Q: The target is a helix-turn-helix domain protein from an unclassified Candidatus Hydrogenedentes bacterium, and the binder is a nanobody. Residues are numbered straight along each chain as shown.
Target sequence: MPKETYSLENHPSRLLSVDEVGAFLGVSGKTVRRYHNMHLLPEPIRLGGKLLLKWRLGDLDRWVSEQAEAAQ
Starting nanobody: QVQLVESGGGSVQAGGSLRLSCAASGNTLSLVWVGWFRQGPGKEREGVASIFTIFSSTYYTDSVKGRFTISQDNAKNTIYLQMNSLKPEDTAMYFCAGATEVGIRWSDPSKYAYWGRGTQVTVSS

A model of the two together, with the target as the first chain:
């Protein structure tokens, strides 16, 4: 298996807040909430059945790649 | 509901330029794709250019790359298509179209829910 290391800041399991997702996408946190409410983003994580407004960095990266690939 | 209205079509000689505008109104924040399709005489409707608004990513069919530029003005809810170095093969009815779904191919007209009435572009040799 390849030995890849990630910084804690860029680890795929890092949880991003609404504002951090905004920075990731280049939009405001308000826009991120709108996208979430419109069901346009990957599902945020759930903990104990509760929906938290946190996203895994790896899920966002994969989602971005999937949108770009599907678009072609 | 979203309404799309095209403008800027007309007649031009080969080598000329035109700029198309698409004004969007209604629930415009629901649009994640906005773009341009065209249909020439006796041809199927084809994708020309489109923007994925979440990333502001642009897509073009090969025959227009380097000649056409799609852009948006969020303050005006308007999408533009700058068409340079026009050729007779570009003659078509041009339609503005909008989609509300992610994960679609940019050029698939069946994925766009909203359509304008079209504006004619005619390029004479």
């Amino acid at each position: 298996m390849p030995k890849e290391t990630y910084s804690l800041e860029n680890h795929p399991s890092r949880l991003l807040s609404v504002d951090e997702v905004g920075a990731f996408l280049g939009v405001s946190g308000k826009t991120v909430r709108r996208y979430h409410n419109m069901h346009l983003l990957p599902e945020p994580i759930r903990l104990g059945g509760k929906l938290l407004l946190k996203w895994r960095l790896g899920d966002l990266d994969r989602w971005v790649s999937e949108q770009a690939e599907a678009a072609q | 509901q979203v309404q799309l209205v095209e403008s800027g079509g007309g007649s031009v000689q080969a080598g000329g330029s035109l700029r198309l505008s698409c004004a969007a109104s209604g629930n415009t924040l629901s649009l994640v794709w906005v773009g341009w399709f065209r249909q020439g005489p006796g041809k199927e409707r084809e994708g020309v250019a489109s923007i994925f608004t979440i990333f502001s990513s642009t897509y073009y069919t090969d025959s227009v790359k380097g000649r056409f530029t799609i852009s948006q003005d969020n303050a005006k809810n308007t999408i533009y298509l700058q068409m340079n170095s026009l050729k007779p093969e570009d003659t078509a009815m041009y339609f503005c179209a909008g989609a509300t779904e992610v994960g679609i191919r940019w050029s698939d007209p069946s994925k766009y829910a909203y359509w304008g009435r079209g504006t004619q572009v005619t390029v004479s040799s």
How does this starting design sit on the target?

A: It uses all of its CDR loops. In CDR1, L29 packs on target R34, V32 on L40 and W33 on A71. In CDR2, I54 lies against Y35, L40 and W63, F55 covers L25, W63, V64 and Q67, and Y59 meets A71. In CDR3, V102 packs on L40, the backbone of G103 hydrogen-bonds to Q67, R105 packs on Q72, and W106 pairs backbone to backbone with A71. The site is mostly greasy and runs out to the target's C-terminal end. Structures and binding effects alike are computed, not measured, and could be wrong.

Q: Take R105 in CDR3 first. What does the mutation R105→Y do?

A: The arginine packs on Q72, the last residue of the target. Tyrosine there is predicted to impair binding badly, so the template stays as it is. The model no longer finds a dependable placement for the nanobody, so there are no new contacts to read. Losing the positive charge is one possible reason.

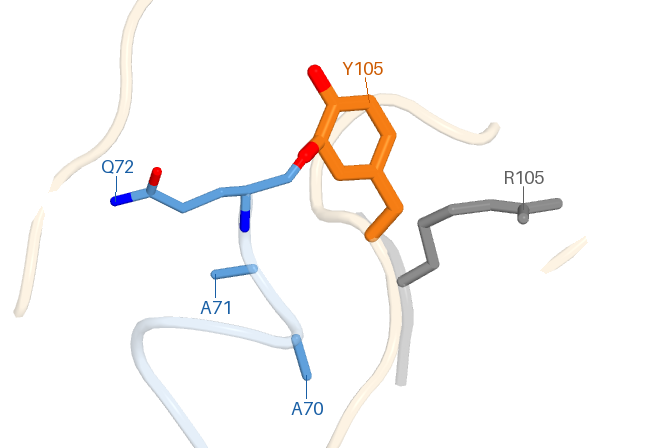
Close-up of R105→Y, with the old side chain in gray, the new one in orange and target residues A70, A71 and Q72 in blue. Throughout, dashed lines are the polar contacts of just the one model drawn; the text follows the consensus of the predictions, so the two can differ.

Q: And if the same arginine is cut right back, R105→A?

A: The contact at stake is again the one with Q72. Predicted affinity is far lower, and this candidate is dropped too. Its binding pose is also unreliable. Alanine and tyrosine differ greatly in size, but neither carries arginine's charge, which probably matters here.

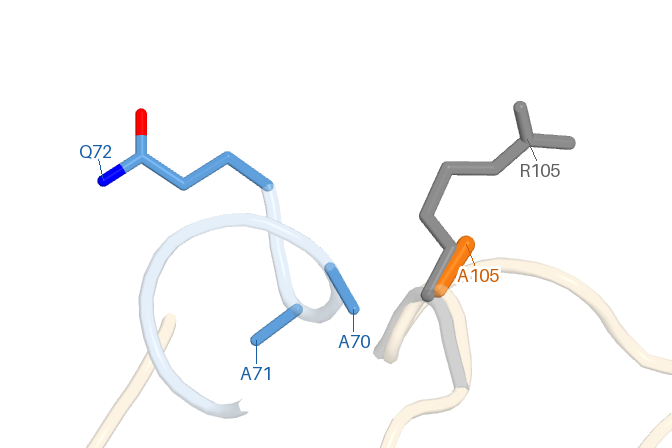
R105→A laid onto the earlier design's pose, near target residues A70, A71 and Q72.

Q: Moving to CDR1, what about L29→S?

A: L29 packs on target R34. Replacing it with serine leaves the modelled interaction about as strong as before, and the template is kept. S29 still packs on R34, and its backbone now hydrogen-bonds to that residue as well. That added bond may make up for the smaller side chain.

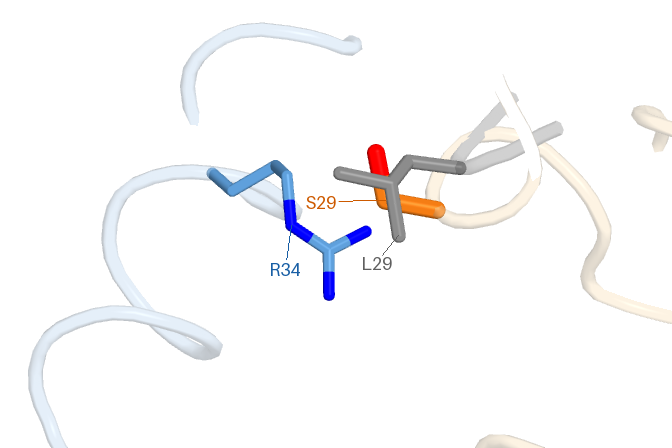
Close-up of L29→S beside target residue R34.

Q: Next is V102 in CDR3. How does V102→A fare?

A: The valine packs on target L40. With alanine, the modelled interaction gets much weaker, and the template is unchanged. The prediction cannot place this candidate with any certainty. Alanine is greasy too, but smaller, so it probably fills the spot by L40 less well.

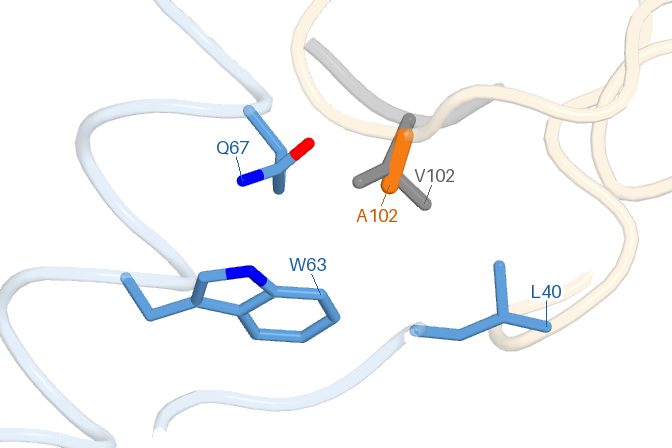
Close-up of V102→A, with target residues L40, W63 and Q67.

Q: Then does a slightly larger side chain work, V102→I?

A: It starts from the same packing on L40. Isoleucine is expected to hurt binding severely, and the template stands. Here too the complex has no trustworthy pose. Since a smaller and a larger greasy residue both fail in the model, the space around position 102 looks closely matched to valine's size.

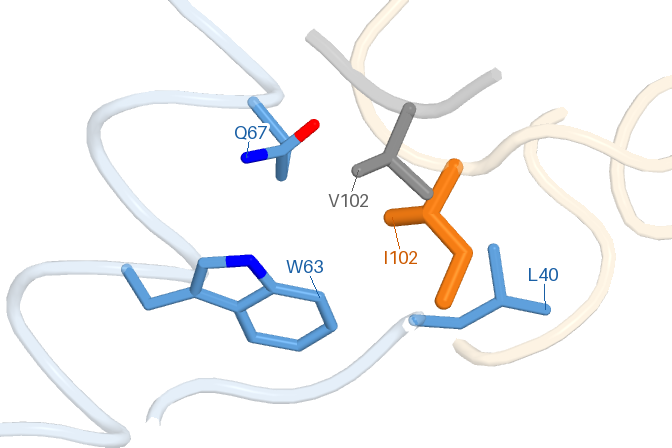
Close-up of V102→I, with target residues L40, W63 and Q67.

Q: In CDR2, T53 is not among the main contacts. What happens with T53→I?

A: T53 only grazes target Y35. The mutation is predicted to impair binding, though less drastically than the changes at 105 and 102, and it is not carried forward. The model gives no firm placement to read contacts from. A likely reason is that isoleucine puts a greasy side chain where the target offers little to cover it.

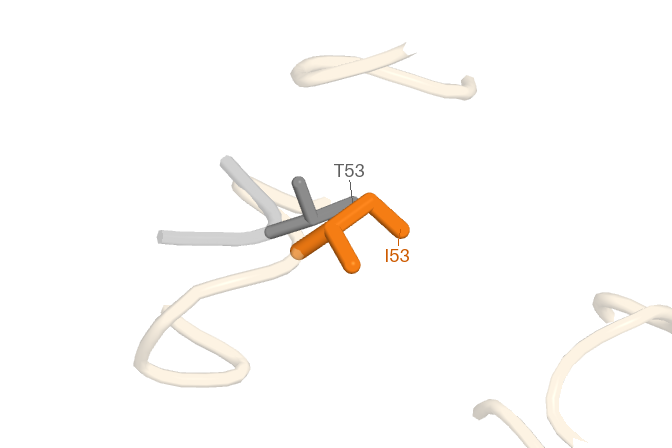
T53→I laid onto the earlier design's pose, with no target residue close enough to be drawn.

Q: Its neighbor I54 is much more buried. What about I54→S?

A: I54 packs on Y35, L40 and W63 of the target. Serine there makes predicted affinity much lower, so the template keeps its isoleucine. The modelled complex loses its well-defined arrangement. A small polar side chain is probably a poor replacement among such greasy neighbors.

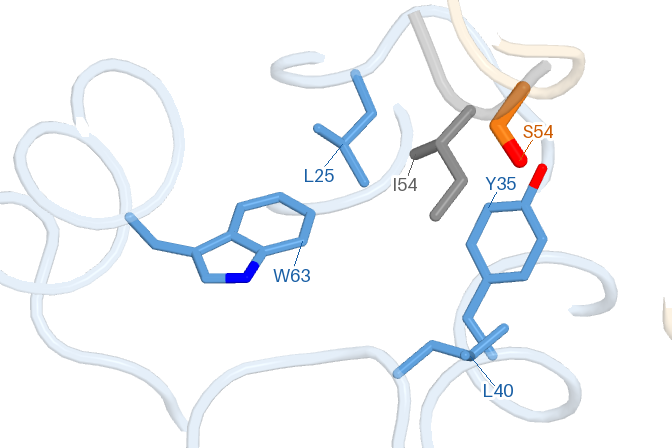
I54→S laid onto the earlier design's pose, with target residues L25, Y35, L40 and W63.

Q: Back at position 29, is L29→M a gentler change than serine?

A: On paper it is, since methionine is greasy like the leucine that packs on R34. Yet the candidate is expected to hurt binding, by a plain margin, and the template does not change. No reliable pose comes out, so the contacts do not explain why methionine does worse than serine.

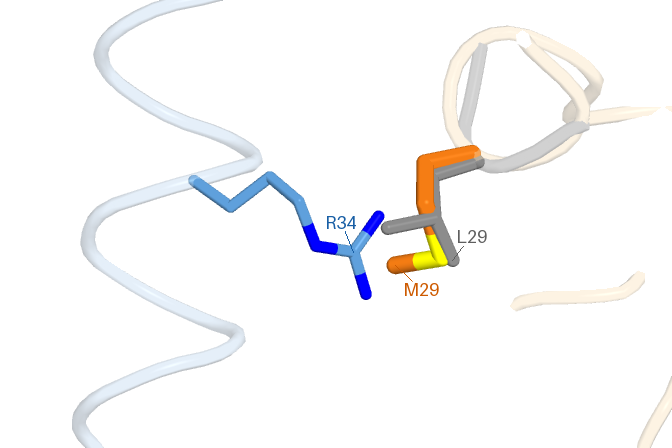
L29→M laid onto the earlier design's pose, near target residue R34.

Q: At the end of the CDR3 contact stretch, what does W106→F do?

A: W106 meets the target through its backbone, which pairs with the backbone of A71. The mutation is predicted to improve binding, and F106 becomes part of the template. The backbone pairing with A71 is unchanged, so the listed contacts do not account for the gain. Phenylalanine stays aromatic but is smaller, which may ease the fit.

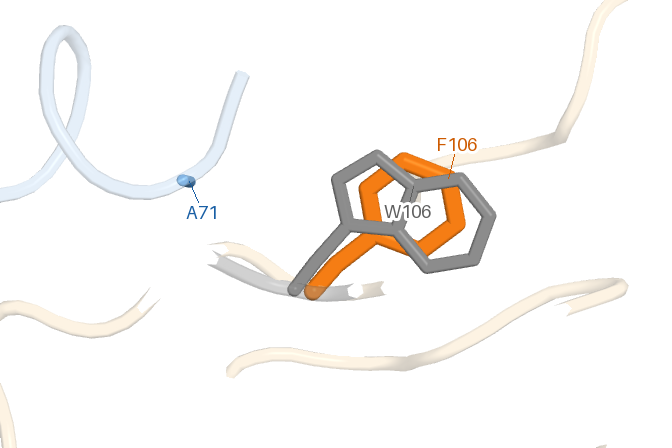
Close-up of W106→F beside target residue A71.

Q: With F106 in place, position 53 comes up again. What about T53→R?

A: The threonine still makes only a light touch on Y35. With arginine, the modelled interaction gets stronger, and R53 joins F106 in the template. The contact itself looks the same, a light brush against Y35, so it does not explain the improvement. A charged side chain may simply suit this thinly covered edge better than a greasy one.

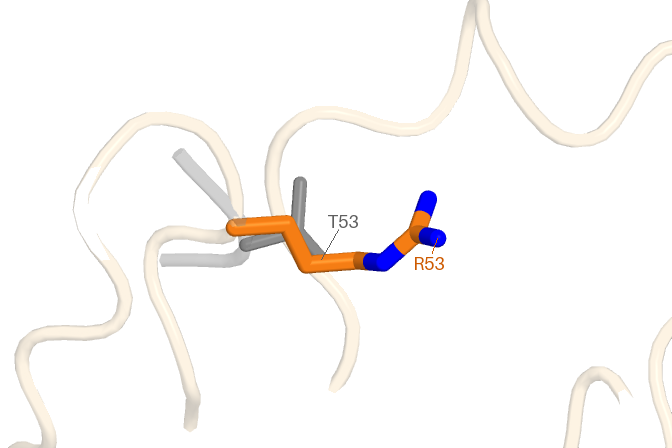
Close-up of T53→R, with no target residue close enough to be drawn.

Q: Does R105→Y behave differently now that the template carries F106 and R53?

A: In this template, R105 packs on Q72 and its side chain also hydrogen-bonds to the backbone of Q72. Tyrosine is again predicted to weaken binding by a large margin, and R105 stays. Once more there is no settled pose. Tyrosine's aromatic ring does not seem to stand in for the long, charged arginine.

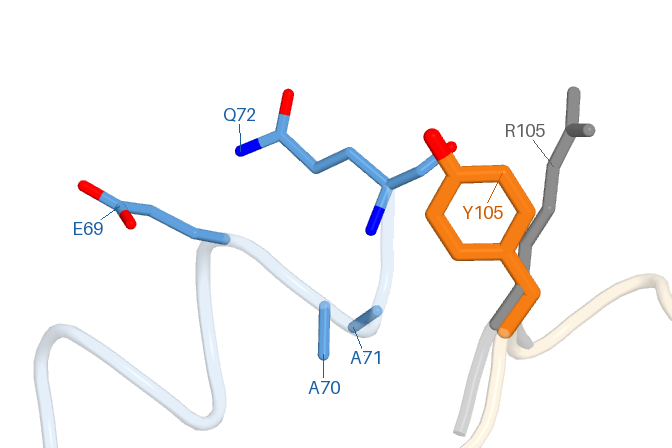
R105→Y laid onto the earlier design's pose, with target residues E69, A70, A71 and Q72.

Q: F55 covers a broad patch in CDR2. What does F55→L do?

A: The phenylalanine packs on L25, W63, V64 and Q67. Predicted affinity is higher with leucine, so L55 enters the template alongside F106 and R53. The new side chain packs on W63 and V64 only, so the gain does not come from wider coverage. Perhaps a smaller greasy residue fits this patch with less strain.

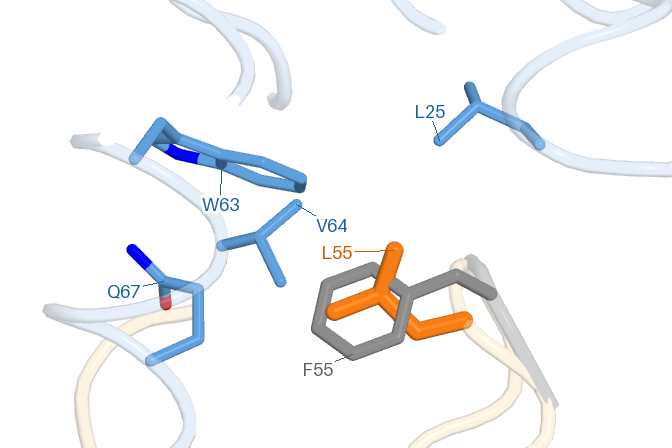
Close-up of F55→L, with target residues L25, W63, V64 and Q67.

Q: What about I104→K, in CDR3?

A: I104 pairs with A71, backbone to backbone. Lysine is predicted to impair binding heavily, and the template holds. The model cannot settle on how this candidate sits. Any residue has a backbone to offer, so the trouble probably lies in trading a greasy side chain for a charged one.

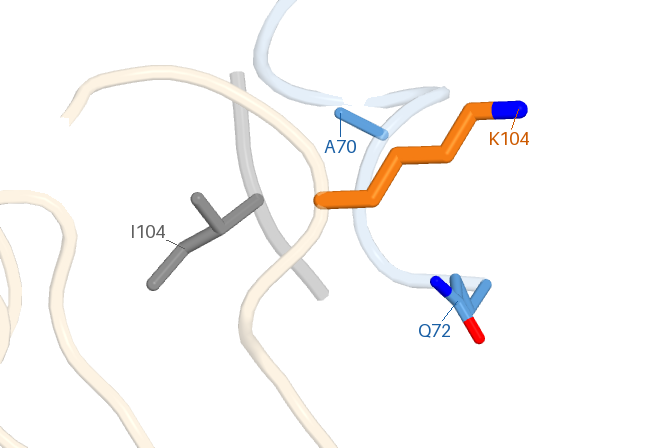
Close-up of I104→K, with target residues A70 and Q72.

Q: Position 55 now holds leucine. Does trimming it further, L55→V, change anything?

A: L55 packs on W63 and V64. With valine, the predicted binding stays level, and the template keeps leucine. V55 makes only light contact with L25 and V64, and the backbone pairing between R105 and A70 disappears. Valine is still greasy, which may be why the thinner contact costs so little.

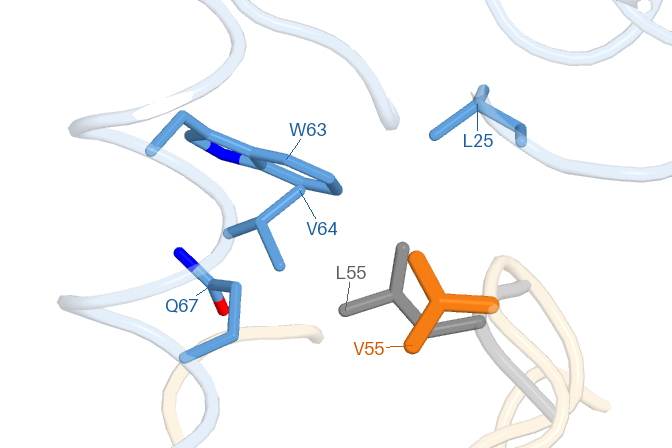
Close-up of L55→V, with target residues L25, W63, V64 and Q67.

Q: How does position 102 take a charge, V102→D?

A: In the current template, V102 lightly touches L40 and Q67. Aspartate is expected to hurt binding a great deal, and valine stays. This time the pose can be read, and the contacts look good: D102 packs on both L40 and Q67, I54 picks up L40, and the backbone of L29 bonds to R34, though L29 no longer packs on Y35 and M38. A likely cost is a negative charge pressed against greasy L40.

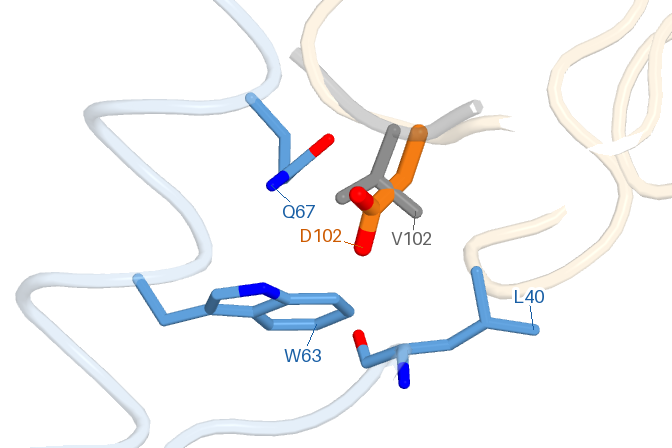
Close-up of V102→D, with target residues L40, W63 and Q67.

Q: Serine fails at position 54. What about a greasy swap, I54→M?

A: I54 now packs on L25, Y35 and W63. Methionine leaves predicted affinity essentially where it is, so the template is not changed. M54 packs on Y35, L40, L41 and W63, while V32 lets go of L40. Both residues are large and greasy, which probably explains the even result.

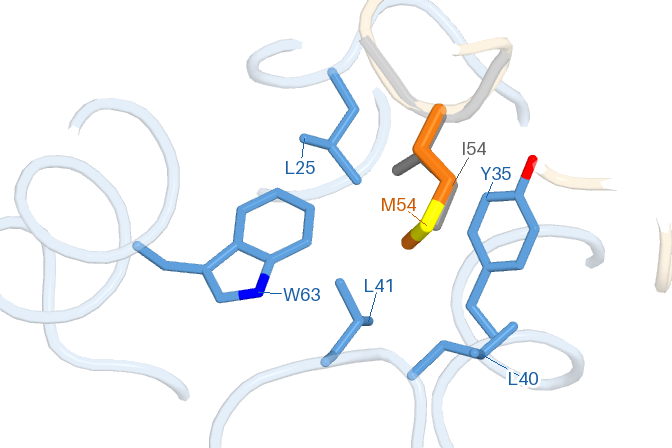
Close-up of I54→M, with target residues L25, Y35, L40, L41 and W63.

Q: If lysine's charge is the problem at 104, would I104→Q be milder?

A: The isoleucine is still paired through its backbone with A71. Glutamine is no milder: the modelled interaction gets far weaker, and I104 remains. Q104 just skims A70, and the backbone pairings of 104 with A71 and of R105 with A70 are both gone. Lysine and glutamine are both polar, so this spot seems to need a greasy side chain.

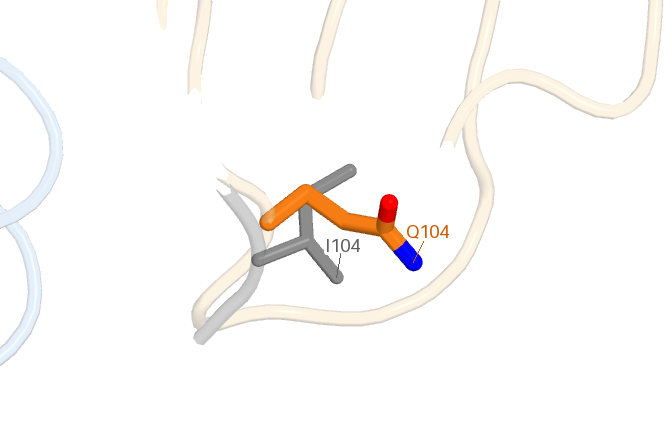
Close-up of I104→Q, with no target residue close enough to be drawn.

Q: And S30→G, in CDR1?

A: S30 scarcely reaches target M38. Glycine makes no real difference to the predicted binding, and the template keeps serine. G30 lightly touches M38 and L40. So little of the serine meets the target that its loss probably matters little.

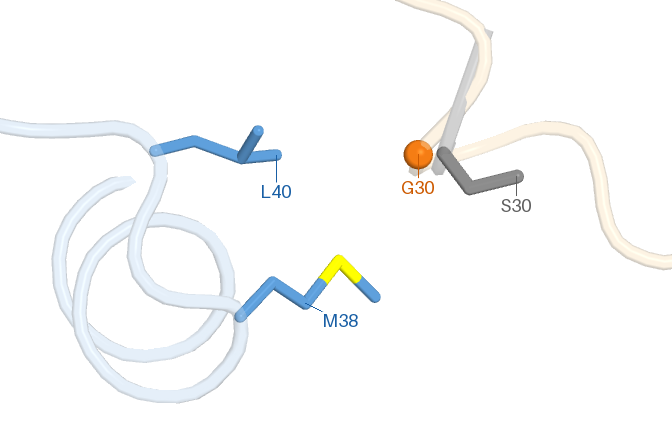
Close-up of S30→G, with target residues M38 and L40.

Q: So which design comes out best?

A: It is the template carrying T53→R/F55→L/W106→F, and its predicted affinity is far higher than that of the starting design. Each mutation was judged separately, on top of those already accepted.
Best design: QVQLVESGGGSVQAGGSLRLSCAASGNTLSLVWVGWFRQGPGKEREGVASIFRILSSTYYTDSVKGRFTISQDNAKNTIYLQMNSLKPEDTAMYFCAGATEVGIRFSDPSKYAYWGRGTQVTVSS

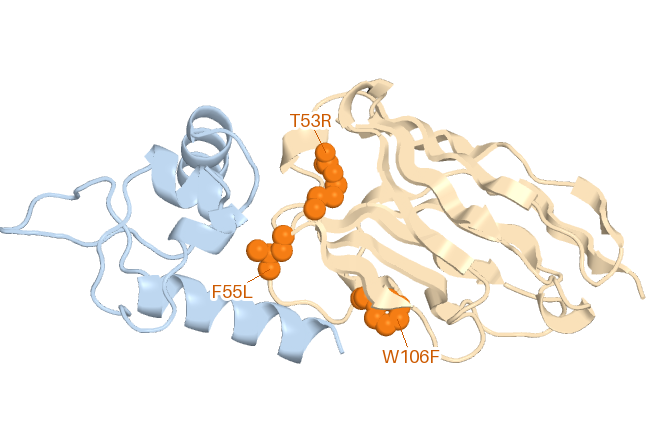
The whole complex, with the target in pale blue, the nanobody in pale orange and the side chains that differ from the start as orange spheres.

Q: What does this target want from a binder?

A: The predictions favor a greasy CDR2 tip, a closely fitted CDR3 and a positive charge near the target's C-terminal end. Position 54 calls for a large greasy side chain against Y35 and W63: isoleucine and methionine do equally well, while serine fails. Position 55 also lies on a greasy patch, but leucine is favored over phenylalanine, and valine matches leucine.

In CDR3, valine is the best residue tried at 102, since smaller, larger and negatively charged replacements all do much worse. Position 104 should stay greasy, because lysine and glutamine are both heavily penalized. Arginine belongs at 105, by Q72, where neither tyrosine nor alanine replaces it. At 106, phenylalanine is favored over tryptophan, though the contacts do not show why.

At the edge, position 53 favors arginine over threonine and disfavors isoleucine, again without a clear explanation in the contacts. Position 29 accepts serine but not methionine, so greasiness alone is a poor guide there, and position 30 is indifferent to glycine. V32, W33 and Y59 also touch the target, but no mutation tests them. The main things to avoid are polar side chains at 54 and 104, any of the tried changes at 102, and the loss of arginine at 105.